The target was a bacterial cyclic nucleotide-binding domain-containing protein.

Target sequence: MEIIERTEEIKEKVKNTGIFKYIPEEDFKAVEKFINIIRFRKGETVISEGEITGGMFMVMKGKVEVIKNNVKIAELEEGEIFGESDILLNRNASATIKSAEDDTQIIYIIRGGIENLEKSNPSFTTIFYKNIAKTALTRLINLDKEYVKIMEKFQEMKQKEELSKLREKIFKSKE

Starting nanobody, numbered sequentially along the chain: DVQLQASGGGSVQAGGSLRLSCVASQNISSFYRVGWYRQVPGSQRERVALILNGYISYAGSVEGRFTISRDNAKNSIYLQMNNLKPEDSAVYYCRAESFGPYWGQGTQVTVSS

In silico complex, binder last:
Amino acid sequence: MEIIERTEEIKEKVKNTGIFKYIPEEDFKAVEKFINIIRFRKGETVISEGEITGGMFMVMKGKVEVIKNNVKIAELEEGEIFGESDILLNRNASATIKSAEDDTQIIYIIRGGIENLEKSNPSFTTIFYKNIAKTALTRLINLDKEYVKIMEKFQEMKQKEELSKLREKIFKSKE
Amino acid sequence: DVQLQASGGGSVQAGGSLRLSCVASQNISSFYRVGWYRQVPGSQRERVALILNGYISYAGSVEGRFTISRDNAKNSIYLQMNNLKPEDSAVYYCRAESFGPYWGQGTQVTVSS
């Protein structure tokens, strides 16, 4: 992995990524000193489950995989955020995040920078937290849909099991 | 105001080792980004190694040979340089960053063939 230099070209790419597209230029200048960009090769670990992340992340280019208990549970693409649980809940990472592609580029915003901006640039933090809330709600809605699917499958399996037991009783009663 | 004092430079033969130290005038635990840069006269300063919280990155030319570390208890940043080559000859500067950057004064490293 490589930490990318903060060039004007890189700053311009950040400005065109995700929520940063909605940030006025004057507010972006206040944010840019807290922004770091990290490049990963395919398979490299961005976050290990259980670690203190020290900040929040956004995919600038490429793709990452979310892995919990050695199971891939999601993929995150350009503009998508992760690591917000550290910022909002002061919790260690709940999953491992790995780069899914070579040249995956991740925006990393340190915790201290976000806390500073809460005081100095409320317009930025309003947009920032609104986007995080939208992301969290979208993920919750999708999780609810998956939960319903799992419960439906569970009820189907339960009905098939009860039917099999009845068939066994019928065969035994004839003997 | 934070001051950084770099030391540990000197002259060595190719294949040799040096350890650079950078001592801060105050506690460095709040510096989320610390690193070493180098400059040859007439060229731009280039990044050699960087620690960004838990992430460590090296320039391709030094990867596998140089190791950056920090010791917050000693307010110090280190660069262990092994298997030195003549092209590693430069003035080495440490850098630490929290809300703004602080630079050390530099320490000369000279590697002879």

All structures and binding outcomes here were predicted by computation, and none was measured.

## E97Y

In the starting nanobody, E97 in CDR3 formed a salt bridge with target R6. In this binder, E97Y sharply reduced predicted binding. The variant could not be placed reliably on the target. Tyrosine removed the negative charge and added bulk, so the likeliest reading was that R6 needed a compact, acidic partner.

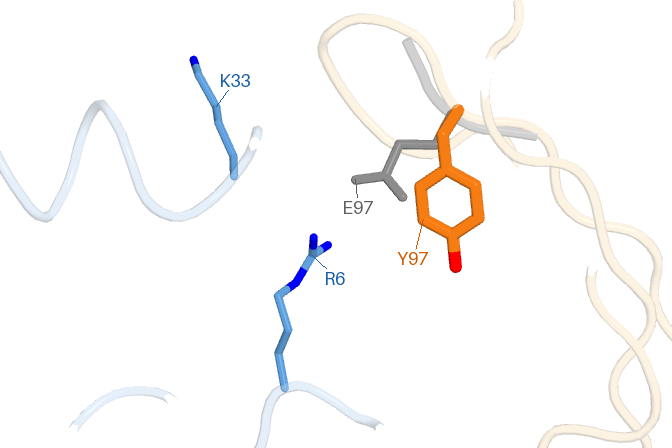
E97Y beside target R6 and K33, with the old side chain gray, the new one orange and target residues blue. Dashes in these pictures mark polar contacts in a single prediction; a bond that most other predictions lack is treated as absent in the text.

## L50W

Next came L50W, at a CDR2 leucine that rested against target I3. It badly hurt modelled binding, and no dependable complex emerged. Tryptophan is also hydrophobic, but its large, rigid ring system probably did not fit against the target's N-terminal segment.

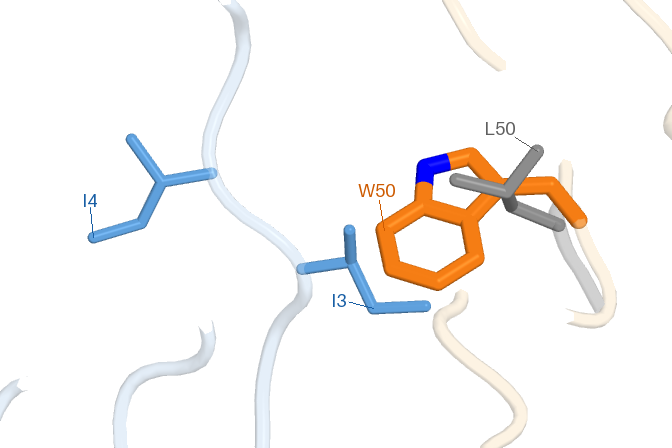
L50W laid onto the earlier design's pose, with target I3 and I4.

## N53R

N53 in CDR2 made a hydrogen bond to target Y108. N53R rendered the binder less potent in the prediction. The arginine hydrogen-bonded to the backbone of target I52 and T53 and lay against T53 and Y108. Elsewhere, binder F99 gained contact with target G112, while binder R33 stopped packing against target R6. The new bonds may not have repaid the loss of the Y108 hydrogen bond and the cost of ordering a long side chain.

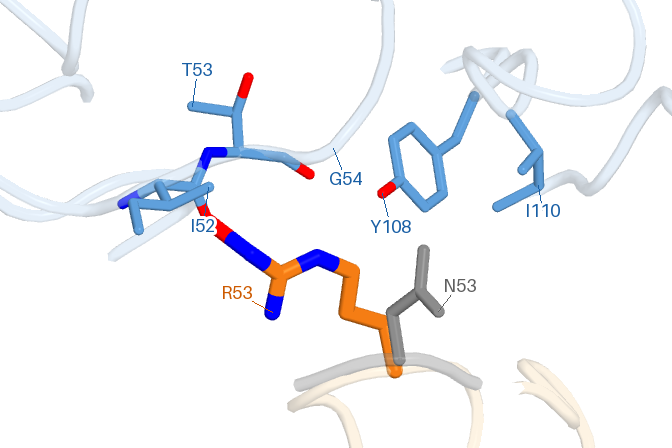
N53R among target I52, T53, G54, Y108 and I110.

## Y32N

Y32 in CDR1 hydrogen-bonded to target R6 and the backbone of target K33, and leaned on target I110. Here, Y32N left predicted binding about the same, and it was not kept. Asparagine retained only the I110 contact, and binder R95 no longer sat near the like charge of target R6. Either the tyrosine's hydrogen bonds contributed little, or reduced repulsion offset their loss.

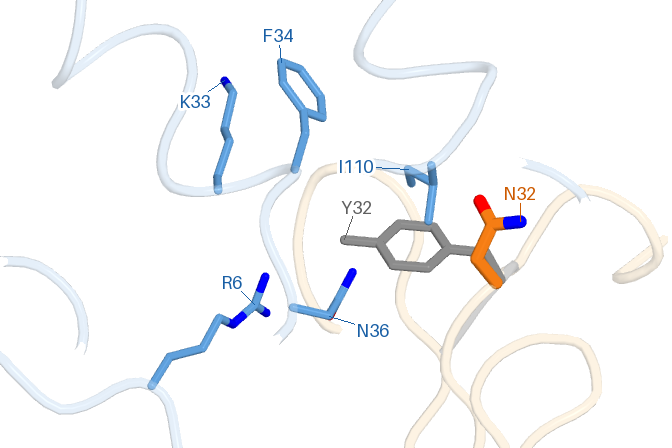
Y32N with target R6, K33, F34, N36 and I110.

## Y32I

Consider Y32I, which replaced the same tyrosine next to target R6, K33 and I110. It severely hurt computed binding, leaving no trustworthy pose. Since asparagine had been tolerated without the ring or its hydrogen bonds, their loss alone was an unlikely cause. The position may have disfavored a wholly nonpolar side chain, or one branched close to the backbone.

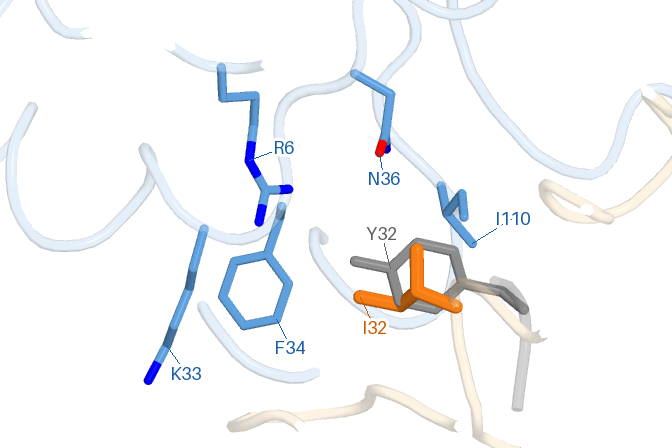
Y32I with target R6, K33, F34, N36 and I110.

## Y55L

Y55 in CDR2 nestled among target M1, I38, F40, F57 and Y108 and hydrogen-bonded to the backbone of target V46. Y55L made the nanobody a far weaker predicted binder, with no well-defined placement. Leucine kept the hydrophobic character, but presumably could not match a flat ring that both filled this aromatic-rich patch and carried a hydroxyl to its edge.

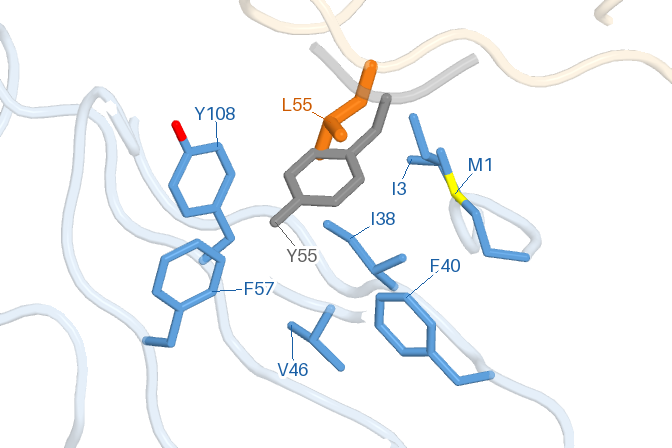
Y55L among target M1, I3, I38, F40, V46, F57 and Y108.

## L52I

L52 in CDR2 touched target I3, N36, I38 and Y108. In this nanobody, L52I greatly reduced expected binding, and the modelling did not settle on a pose. The two residues are isomers, which pointed to shape: moving the branch nearer the backbone may have spoiled a close fit or disturbed CDR2.

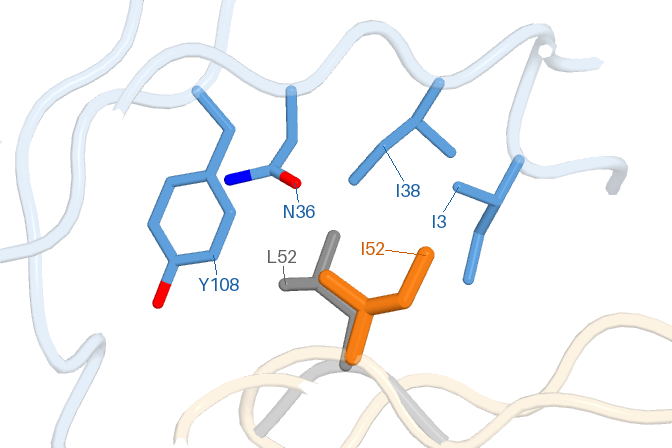
L52I laid onto the earlier design's pose, with target I3, N36, I38 and Y108.

## R33A

Now take R33A in CDR1. The arginine hydrogen-bonded to target N36 and lay against target R6, despite their shared positive charge. The mutation hurt predicted binding heavily, and no credible complex was found. Whatever repulsion alanine relieved was apparently outweighed by what the arginine supplied, perhaps packing or support for neighboring binder side chains.

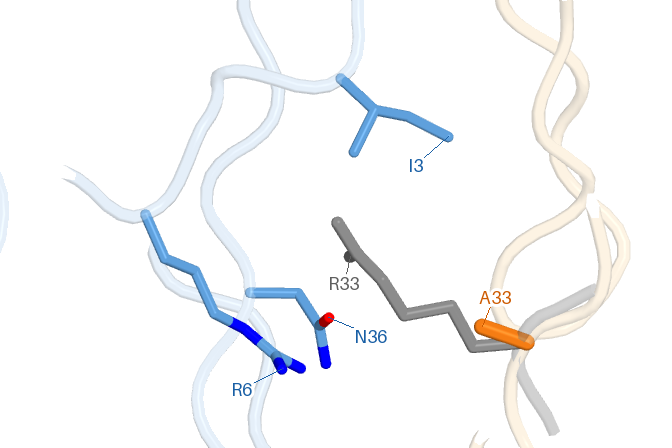
R33A laid onto the earlier design's pose, with target I3, R6 and N36.

## L50Y

L50Y changed the CDR2 leucine that contacted target I3. It rendered the binder much less potent in the model. There was no reliable pose to inspect, but tyrosine and tryptophan had now behaved alike, suggesting that the space beside I3 accommodated leucine and was too tight for a large ring.

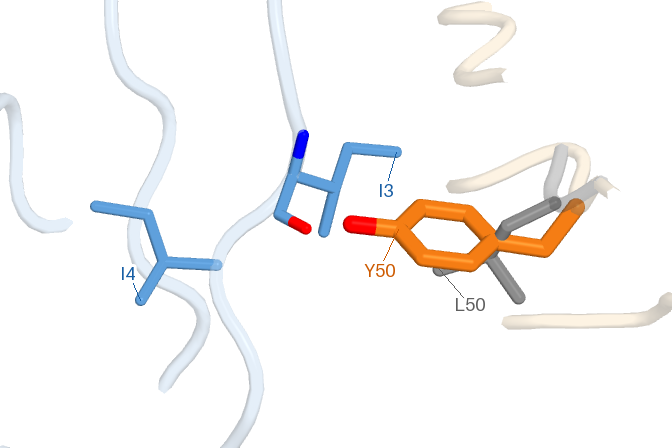
L50Y laid onto the earlier design's pose, with target I3 and I4.

## Y32N, E97Y and F99N

This variant combined Y32N, E97Y and F99N. Binder Y32 had contacted target R6, K33 and I110; in CDR3, E97 had paired with target R6, and F99 had rested on target F34 and N116. Together the mutations steeply reduced predicted binding, and the pose became uncertain. E97Y had done similar damage alone and could have been sufficient, so little could be inferred about F99N.

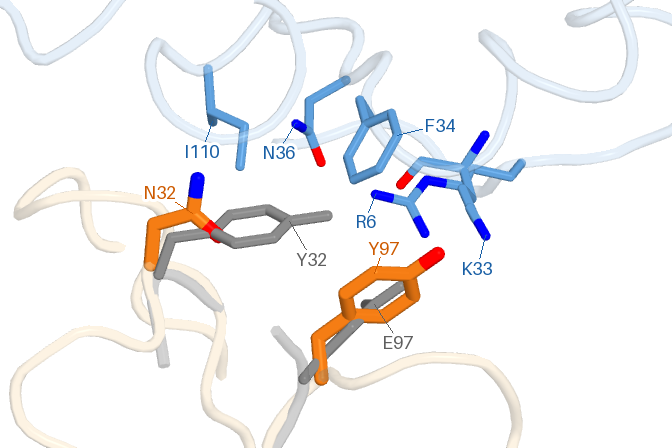
Y32N and E97Y laid onto the earlier design's pose, with target R6, K33, F34, N36 and I110.

## S30E, F31Y and S57D

Let's turn to S30E, F31Y and S57D, made together on the starting nanobody. S30 and F31 in CDR1 had no consistent target contact, while S57 in CDR2 touched target E2 and I3 and hydrogen-bonded to the I3 backbone. The combination helped predicted binding and became the current lead.

D57 kept the serine's contacts, and E30 and Y31 still had no steady partners, so the contacts did not explain the gain. No single mutation could be credited.

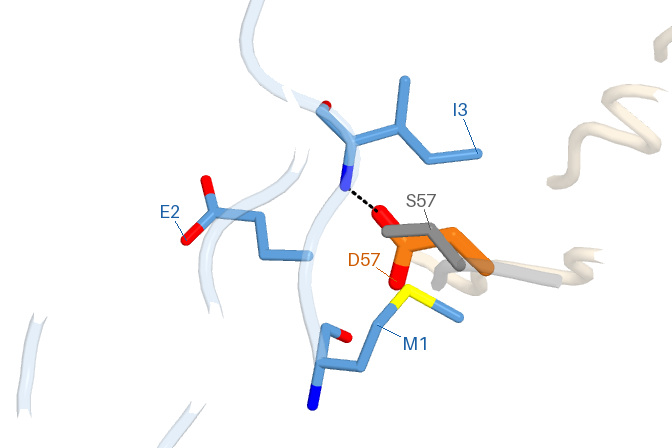
S57D beside target M1, E2 and I3.

## F99N

F99N was then made alone on the current lead, replacing the CDR3 ring that lay against target F34 and N116. It rendered the binder more potent by prediction and was carried forward. N99 packed against target K33 and hydrogen-bonded to it, while binder Y55 lost its contact with target M1. A small polar residue may have suited this lysine-bearing helical surface better than a hydrophobic ring. In hindsight, E97Y had probably masked any benefit in the earlier combination.

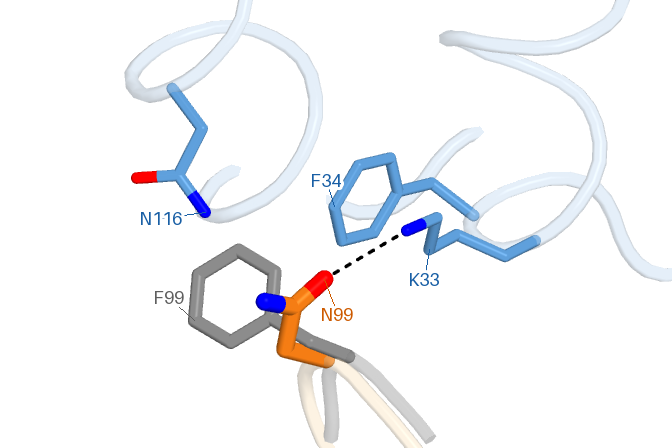
F99N beside target K33, F34 and N116.

## R33I

Binder R33 still lay against the like-charged target R6 and hydrogen-bonded to target N36. In the current lead, R33I strongly reduced computed binding. The nanobody adopted a different pose, with I33 against target N36 and Y108. Taken with R33A, this suggested that the arginine helped set the binder's orientation in a way that shorter, nonpolar residues could not.

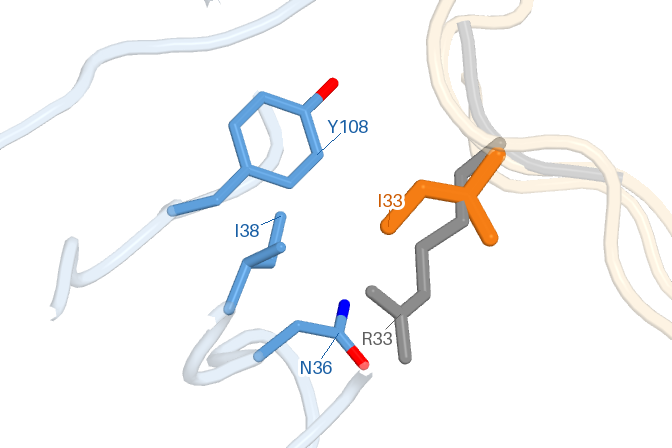
R33I with the old binder laid onto the new pose, showing target N36, I38 and Y108.

## G54Q

Then there was G54Q, at a CDR2 glycine with no persistent target contact. It helped modelled binding, and the variant became the current lead. Q54 hydrogen-bonded to target Y108 and the backbone of target T53. Binder Y31 also gained a hydrogen bond to target N116, and binder N53 packed against Y108, though binder R33 lost its bond to target N36. Glutamine probably helped by reaching polar groups that glycine could not, while leaving N53 in place.

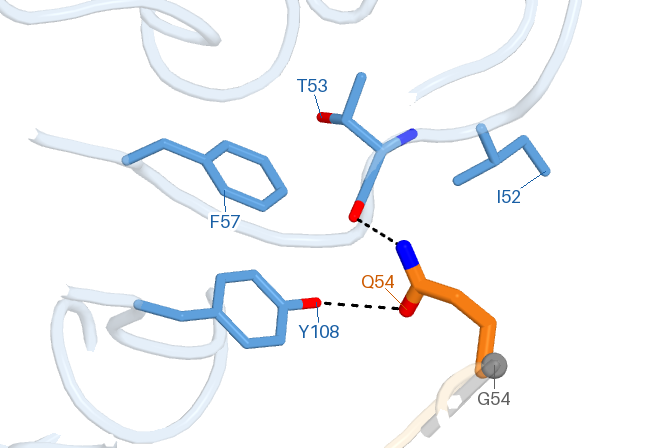
G54Q among target I52, T53, F57 and Y108.

## Y55Q

In the current lead, Y55 sat against target I38, F40, F57 and Y108 and bonded to the target V46 backbone. Y55Q left the binder far less potent in the prediction. Q55 touched only I38. Binder L52 lost target I38, and binder Y31 lost target G112 and N116. New hydrogen bonds from binder R33 to target N36 and from binder N53 to the target G54 backbone did not compensate. With both leucine and glutamine faring poorly, the position appeared to need tyrosine's ring, possibly with its hydroxyl.

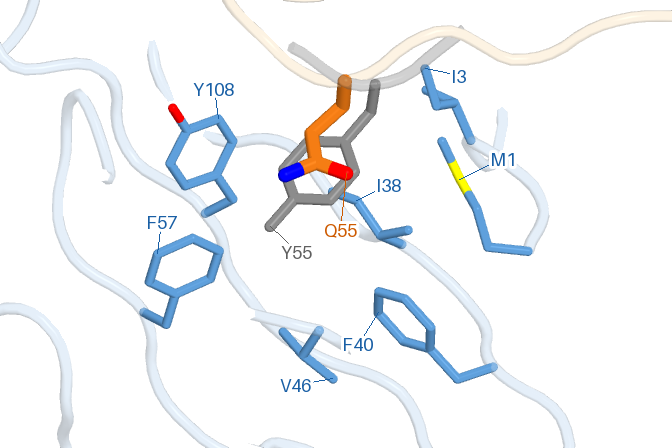
Y55Q among target M1, I3, I38, F40, V46, F57 and Y108.

## L52F

Binder L52 by now contacted target I3, N36, I38, Y108 and I110. In this setting, L52F greatly reduced predicted binding. Phenylalanine kept N36, Y108 and I110 but lost I3 and I38. Binder R33 gained packing and a hydrogen bond with target N36, while binder Y31 lost target G112, G113 and N116. As with isoleucine, hydrophobicity was apparently not enough without leucine's shape.

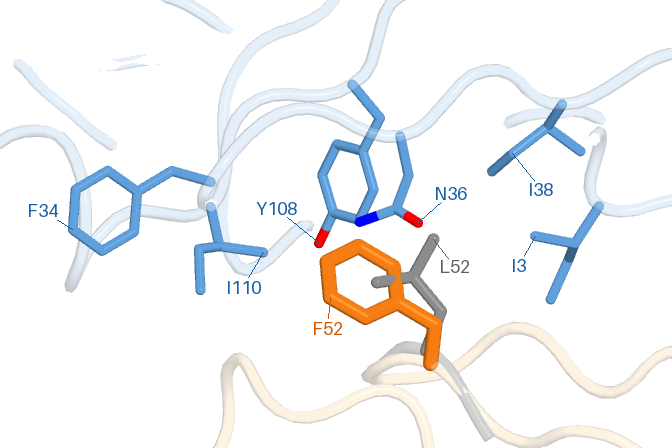
L52F among target I3, F34, N36, I38, Y108 and I110.

## The resulting design

The best predicted binder carried S30E, F31Y, G54Q, S57D and F99N, and ranked far above the starting nanobody.

Final sequence: DVQLQASGGGSVQAGGSLRLSCVASQNISEYYRVGWYRQVPGSQRERVALILNQYIDYAGSVEGRFTISRDNAKNSIYLQMNNLKPEDSAVYYCRAESNGPYWGQGTQVTVSS

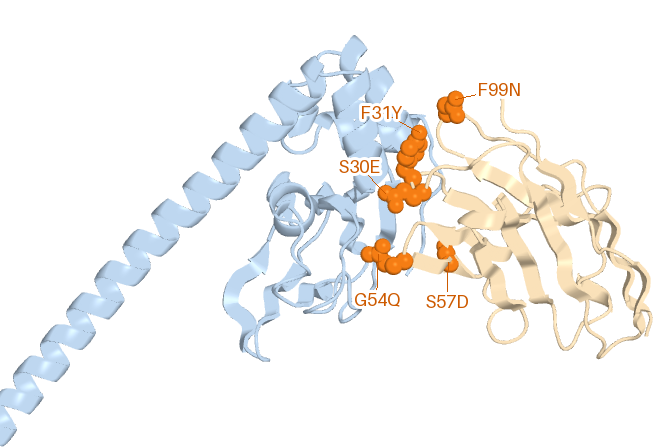
The whole final complex, with the target pale blue, the binder pale orange and the side chains that differ from the start as orange spheres.

## What the target wanted

The predictions favored a closely fitted hydrophobic center in CDR2: leucine at 50 against target I3, leucine at 52 among target I3, I38 and Y108, and tyrosine at 55 against target I38, F40, F57 and Y108. Beside it they favored neutral amides, with binder N53 and Q54 both hydrogen-bonding to target Y108.

Near the target's N terminus, they favored keeping binder E97 and R33 at target R6. In the final model, binder Y37, R47 and R95 also engaged target E5, though none was varied. Position 99 did better as asparagine than phenylalanine, even though its bond to target K33 was not among the final contacts. Binder E30, Y31 and D57 were supported only as a set, with the first two ending up against target I110 and G112, and D57 against target E2 and I3.

The changes to avoid, by prediction, were large rings at binder positions 50 and 52, isoleucine at 32 or 52, arginine at 53, nonpolar replacements for R33, and giving up the ring at 55 or the acid at 97.